# Shaping a Minibinder Interface on a VapC Toxin

The target is a VapC family toxin from Cytophagales, part of a type II toxin-antitoxin system. The site is a mostly helical surface on which nonpolar side chains lie among charged ones. Every structure and binding outcome described here comes from computation, with no experiment behind it.

Target sequence: MAAGYLSDTNTLIDYLSEKYPTQALEWLDGIYETEAAISVINQIEALGFNFENPEEEQKCLQFVDASVIYPLDDEVVSRTIQLRKQVKIKLPDAIVAATALVHDLQLISRNTADFNKISGLVVINPYELPQS

Starting binder, 86 residues: SKLEAVKEMLERMKEGPPSYDEFRKFINKYFGGDDGDDDDDDDDDDDDDDDDDLSDEELAEILRILAELYEIRAEYLTEKLRARNQ

In silico complex, binder last:
């Protein structure tokens, strides 16, 4: 059984818009069959995104509705504060990273440069899967 | 000032949720973006001391108010989603 994963907003949008290569889409399909998980930050960003294709908007609504939504609770707040002291990182990204760290999740994001600074955080970019 | 801005947004959302663009611009203005796109990180923090002067208690309060703002916004969008899907 694979370790748990947390997806950021760009991952969700790119997945639903089928921007990833076929191999990455199939990899994400496998993950999301088990459980899709996002933070409340990503929930709001995804629900507010202007999809050009109504079918993608509907898929987004269904995806978010089926996802585990991690709240910005006290544990995540404390970790976010710690992270912003350790690395220069914008607050929304710090919240997402803190959520992954608190819950021992691997973060799926194309923004590896911002997140690679964070010790203990595993970041996987579906555009750059290490091997398949 | 950041705390005051967040409290004002909270009151604003109680009267009706802002558009996504309004909310995103607010977050970027105070927490996510700066005006210097090509800054080397030093330029952004040298003069104003915003993040360096923000105490842990102030940041925690801001994050808790942000959590409430996100929850209010998410509940609104989710309610509209369920109505459309049913």
């Amino acid at each position: 059984m694979a370790a748990g994963y947390l997806s950021d907003t760009n991952t969700l949008i790119d997945y639903l818009s089928e921007k990833y290569p076929t191999q990455a889409l199939e990899w994400l399909d496998g993950i999301y069959e088990t459980e899709a998980a996002i933070s409340v930050i990503n929930q709001i960003e995804a629900l507010g995104f202007n999809f050009e294709n109504p079918e993608e908007e509907q898929k987004c609504l269904q995806f978010v509705d089926a996802s585990v939504i991690y709240p910005l609770d006290d544990e995540v707040v404390s970790r976010t504060i710690q992270l912003r002291k350790q690395v220069k990182i914008k607050l929304p990204d710090a919240i997402v990273a803190a959520t992954a760290l608190v819950h021992d999740l691997q973060l799926i994001s194309r923004n590896t440069a911002d997140f690679n600074k964070i010790s203990g955080l595993v970041v996987i970019n579906p555009y750059e899967l290490p091997q398949s | 000032s950041k705390l005051e801005a967040v409290k004002e947004m909270l009151e604003r959302m109680k009267e009706g949720p802002p558009s996504y663009d309004e909310f995103r611009k607010f977050i970027n203005k105070y927490f996510g973006g700066d005006d210097g796109d090509d800054d080397d990180d030093d330029d952004d923090d040298d003069d104003d001391d915003d993040d360096d002067d923000l105490s842990d208690e102030e940041l925690a309060e801001i994050l808790r108010i942000l959590a409430e703002l996100y929850e209010i916004r998410a509940e609104y969008l989710t309610e509209k989603l369920r109505a459309r899907n049913q």

The binder lays helix 4 along the site. Its L63 meets target V77, T80, I81, L91 and I95, and its Y70 meets target V40, I41 and I44, while salt bridges reach target E57, D74, R84 and K85. Binder helix 2 adds contacts through Y20 and F31, and an aspartate-rich stretch follows it. Each mutant is compared with the parent, the best design up to that point.

## The flanking helices and the acidic loop

The D34I/L77I mutant alters a loop aspartate that grazes target K90 and a helix 4 leucine that rests on target L47. Predicted binding is about the same, so the parent stays. I77 keeps the contact with target L47, and I34 only brushes target N10 and E45. Position 77 seems able to take either aliphatic shape.

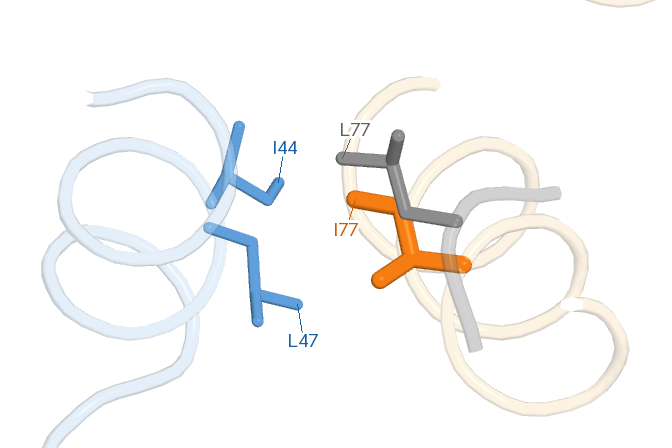
L77I beside target I44 and L47, with the old side chain in gray, the new one in orange and target residues in blue. Only one of the repeated predictions is pictured each time, with dashes for its possible hydrogen bonds; only those that persist from model to model count as bonds in the text.

In Y20R/L66Y, the binder gives up a tyrosine lying against target E45 and G48 and a leucine with only a slight touch on target L91. This mutant is a poorer predicted binder and is set aside. It has no reliable modelled pose. Arginine may be a poor substitute for a flat ring, or tyrosine may crowd position 66, but the two effects cannot be separated.

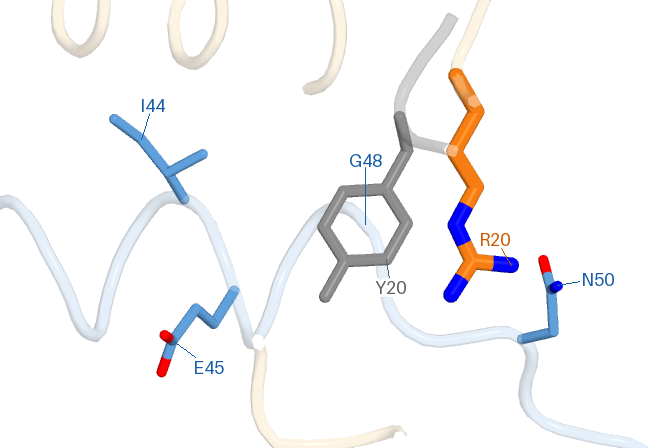
Y20R with target I44, E45, G48 and N50.

D45G removes the side chain from a binder loop residue that has no stable contact with the target. The substitution is expected to make little difference and is not kept. G45 also makes no stable contact, which suggests that this aspartate contributes little.

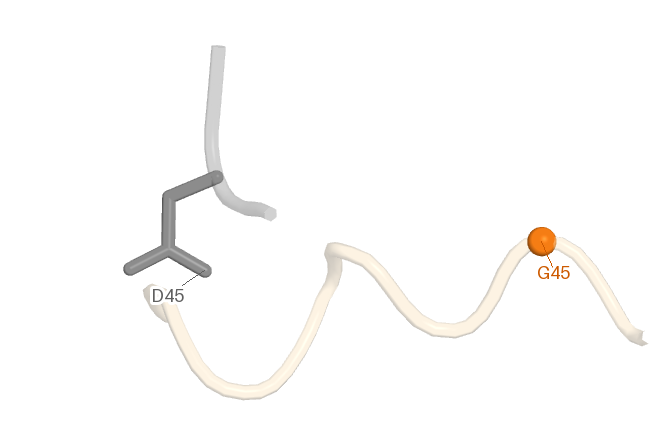
D45G, with the old binder overlaid on the new pose and no target residue near enough to draw.

## Helix 4 and its neighbors

D37E/Y70F lengthens a loop side chain that has no lasting target contact and removes the hydroxyl from the ring lying on target V40, I41 and I44. The pair is expected to help, and the mutant becomes the parent. F70 keeps those partners and adds target L72, although binder Y20 loses target G48. E37 still makes no lasting contact. A wholly nonpolar ring plausibly suits this patch, since it has no hydroxyl to strip of water, but neither substitution is tested alone.

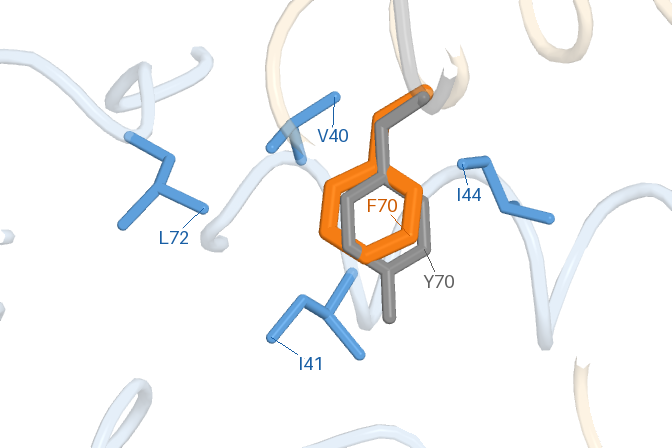
Y70F among target V40, I41, I44 and L72.

D56Y/L81N changes both ends of helix 4. Binder D56 touches target I81 and forms a salt bridge with target K85, while binder L81 lies against target L47, E57 and L61. The result is a much poorer predicted binder, which is discarded. No dependable pose emerges. Tyrosine cannot form the salt bridge, and asparagine offers little nonpolar surface, so either loss could be responsible.

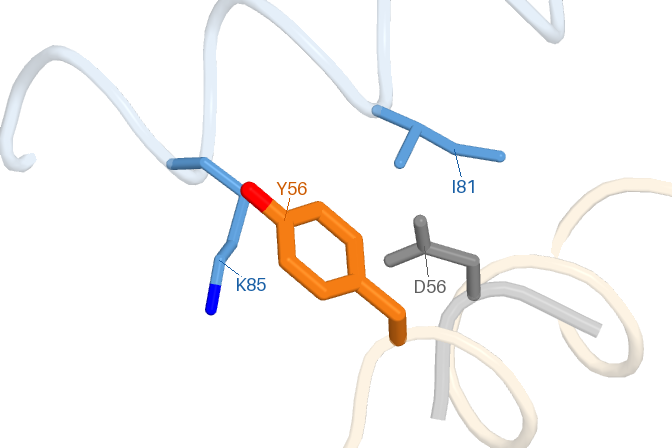
D56Y next to target I81 and K85.

Binder A67 sits against target L72, and A67D places a carboxylate there. This single substitution is expected to hurt, and the parent is retained. D67 still touches target L72 and even hydrogen-bonds to its backbone, while binder L77 loses target I44. The new bond probably fails to repay the cost of partly burying a charge.

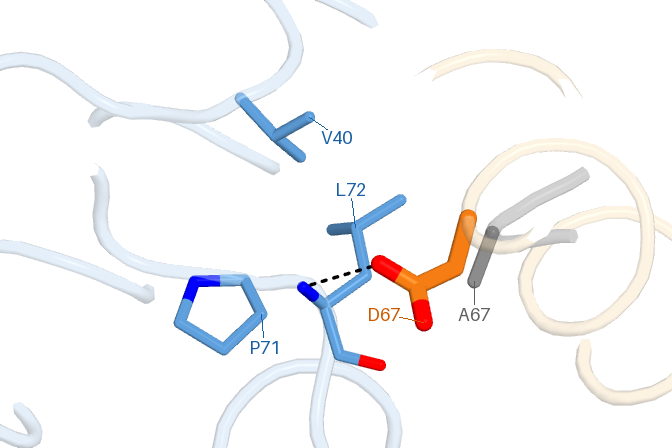
A67D near target V40, P71 and L72.

L63I/E71W pairs a change of branching in the pocket formed by target V77, T80, I81, L91 and I95 with the replacement of a glutamate that skims target V40 and P71. Predicted binding is poorer, and both substitutions are dropped. The model cannot place the mutant with confidence. Isoleucine branches nearer the backbone than leucine and may fit the pocket less well, though the bulky tryptophan could also interfere.

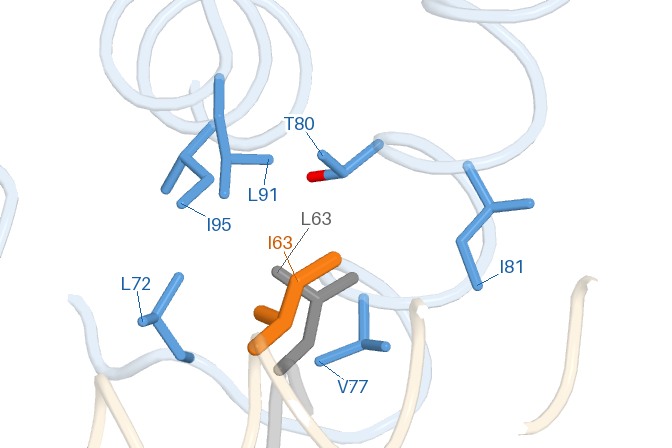
L63I surrounded by target L72, V77, T80, I81, L91 and I95.

L63R changes only the leucine in that same pocket. It is expected to hurt severely and is not carried forward. Again there is no trustworthy pose, but here the effect belongs to one position. A long, charged side chain is probably hard to accommodate among mostly nonpolar walls, even with target D74 nearby.

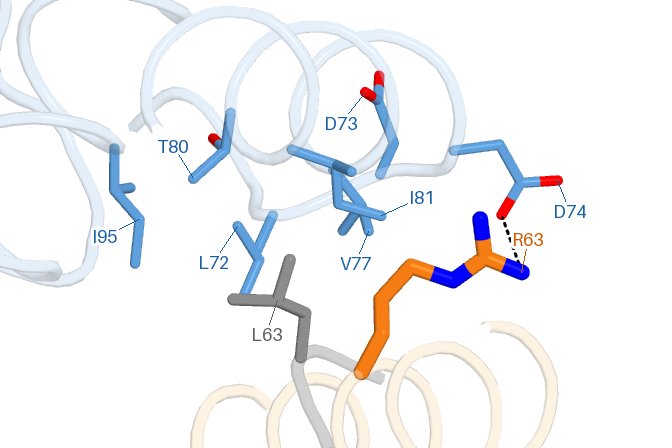
L63R with target L72, D73, D74, V77, T80, I81 and I95.

## Around target R84 and L91

Binder D51, in helix 3, forms a salt bridge with target R84 in the starting design but only grazes it in the current parent. D51L yields a better predicted binder and is adopted. L51 has no steady target contact, so the contacts do not explain the gain. Leucine may stabilize the helix or ease repulsion among the surrounding aspartates.

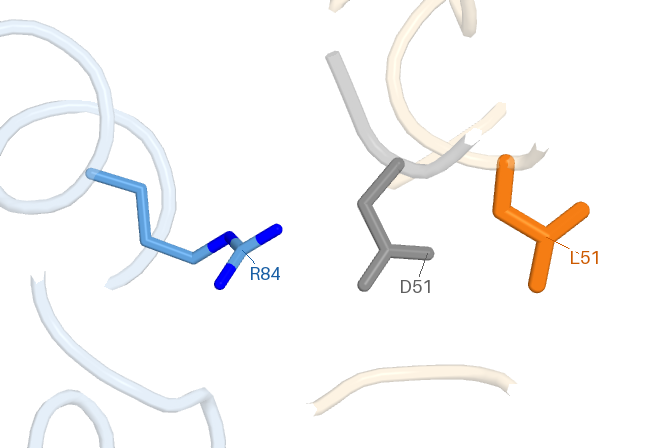
D51L beside target R84.

F31M/L59E replaces a leucine resting on target I81 and a phenylalanine that leans on target L91, with its backbone hydrogen-bonded to target R84 and to the L91 backbone. Predicted binding hardly moves, and the parent stands. M31 keeps the packing and the bond to R84 but loses the backbone bond to L91. E59 still touches target I81 and gains a salt bridge to target R84, while binder D52 loses its own. One bridge may simply have replaced another.

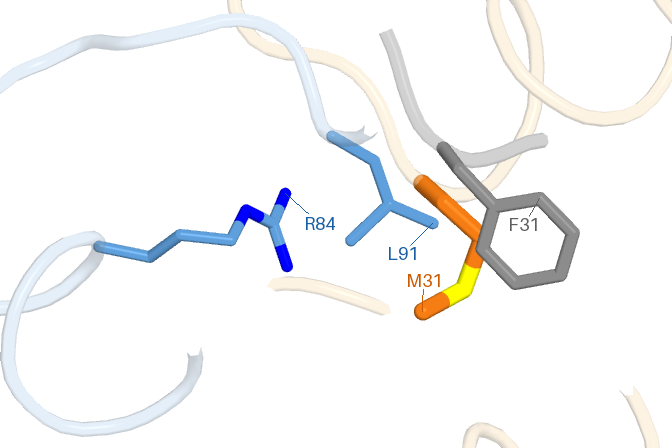
F31M with target R84 and L91.

F31E/L63N puts polar groups in place of the ring on target L91 and the leucine against target V77, T80, I81 and L91. Far poorer predicted binding rules this mutant out. Its pose is too uncertain to read. Both substitutions remove nonpolar cover from target L91, a plausible cause, although the share due to each is unknown.

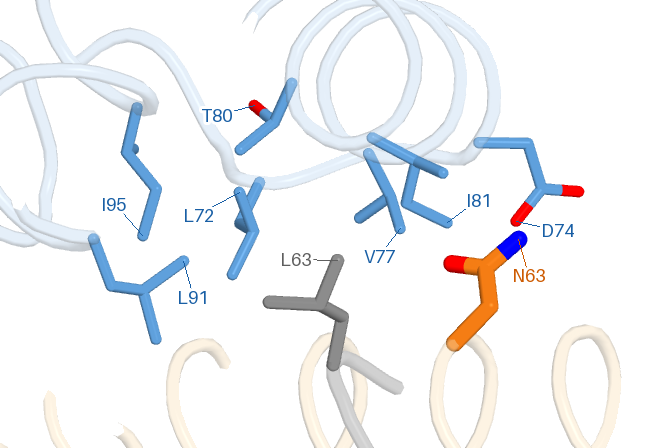
L63N amid target L72, D74, V77, T80, I81, L91 and I95.

## The loop and the helix faces beside target I44 and L47

D34F introduces a ring at a loop position that now has no steady target contact. The mutant is a comparable predicted binder and does not replace the parent. Yet F34 packs against target I41, E45 and P92, the backbone of binder D35 hydrogen-bonds to target E45, and binder L63 regains target I95. Ordering a flexible loop may cost as much as these contacts return.

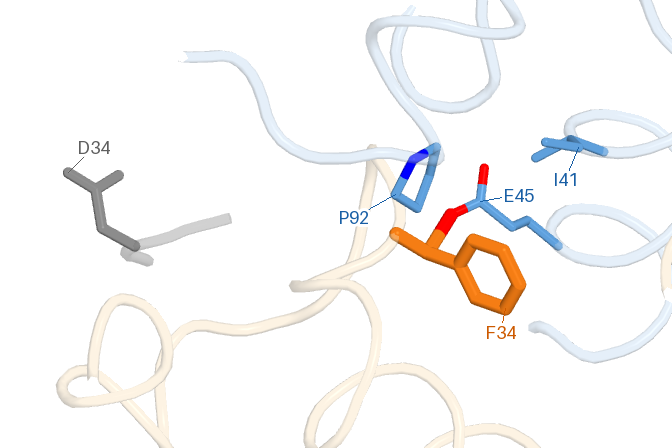
D34F with target I41, E45 and P92, the old binder overlaid on the new pose.

At the end of helix 4, L81E/N85S replaces a leucine touching target L47 and E57 and an asparagine that lies against and hydrogen-bonds to target Q58. Together they are expected to hurt, so neither is kept. Both new residues lack stable contacts, and the binder shifts. Binder Y20 reaches target L47 and binder L51 reaches target R84 and L91, but the salt bridges to target D74 and R84 disappear, as does the contact of binder A74 with target Q43. Repulsion between binder E81 and target E57, or the shorter reach of serine, may release this end of the helix.

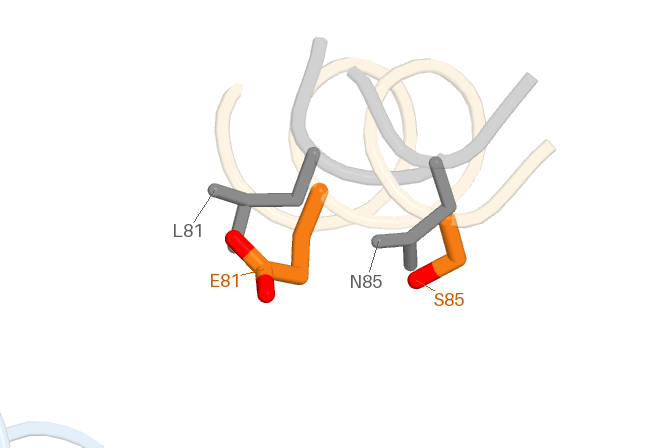
L81E/N85S, with the old binder overlaid on the new pose and no target residue within drawing range.

D35G/R73Q removes a loop aspartate that brushes target K90 and neutralizes a helix 4 residue lying on target I44. This is a far better predicted binder, and it becomes the parent. G35 has no steady contact, and Q73 stays on target I44. Elsewhere, binder Y20 gains target I44, binder L51 gains target R84, and binder L63 gains target I95. A neutral side chain may sit more comfortably over I44, and glycine may let the loop relax, but the credit belongs to the pair.

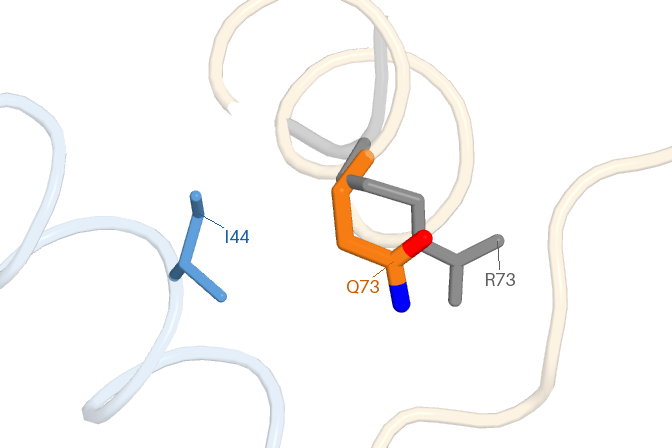
R73Q against target I44.

Y20Q/F70W changes the ring covering target I44, E45 and G48 and the ring on target V40, I41, I44 and L72. The combination is expected to hurt and is left behind. W70 adds target I95 and binder L63 adds target L72, but Q20 retains only target G48, and binder F23 loses target I44. Thinner packing around I44 may outweigh the additions, whether it stems from the lost tyrosine or the larger ring.

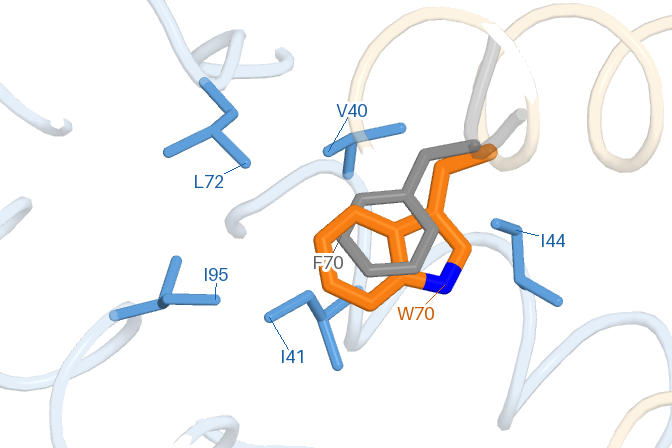
F70W among target V40, I41, I44, L72 and I95.

L51T/L63I replaces the leucine now resting on target R84 and the one in the pocket of target V77, T80, I81, L91 and I95. The mutant is a poorer predicted binder, leaving the parent in place. T51 hydrogen-bonds to target R84, and I63 trades target I95 for L72. Binder D52 loses its bridge to target R84, binder F23 loses target I44, and binder R82 loses target L61. Both new residues are beta-branched and less favorable in helices, which may contribute. L63I appears in two poorer predicted binders, though never alone.

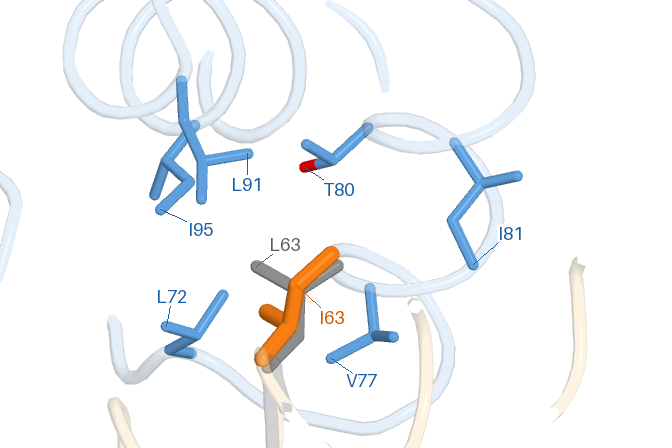
L63I with target L72, V77, T80, I81, L91 and I95.

## What the target wants from a binder

The best design carries D35G/D37E/D51L/Y70F/R73Q. It is a far better predicted binder than the start, with a confidently modelled interface.

Final binder: SKLEAVKEMLERMKEGPPSYDEFRKFINKYFGGDGGEDDDDDDDDDDDDDLDDLSDEELAEILRILAELFEIQAEYLTEKLRARNQ

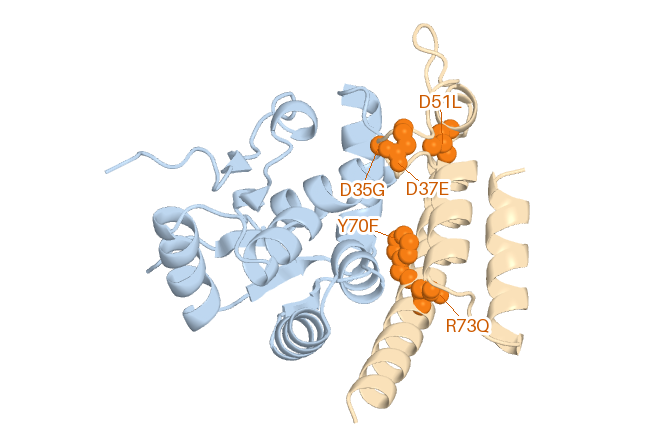
The final complex, with the target in pale blue, the binder in pale orange and side chains that differ from the start as orange spheres.

The predictions favor a mainly nonpolar face on binder helix 4: leucine at 63 in the pocket around target I81 and L91, a small uncharged residue at 67, and phenylalanine at 70 over target V40, I41, I44 and L72. Leucine or isoleucine serves at 77, and leucine at 81 covers target L47 and L61, with N85 meeting target Q58. Binder Y20, F23 and Q73 gather around target I44, while position 31 accepts phenylalanine or methionine against target L91. Several of these preferences rest on paired substitutions and remain tentative.

In the modelled complex, charges border this face, with binder D52, D56, R64, R82 and R84 pairing with target R84, K85, D74, D65 and E57, respectively. The acidic stretch tolerates change, and the predictions favor leucine over aspartate at 51. They argue most directly against arginine at 63 and aspartate at 67, and less directly against polar residues at 63 or 81 and loss of the ring at 20. An added contact or hydrogen bond is not, by itself, enough to make a better predicted binder.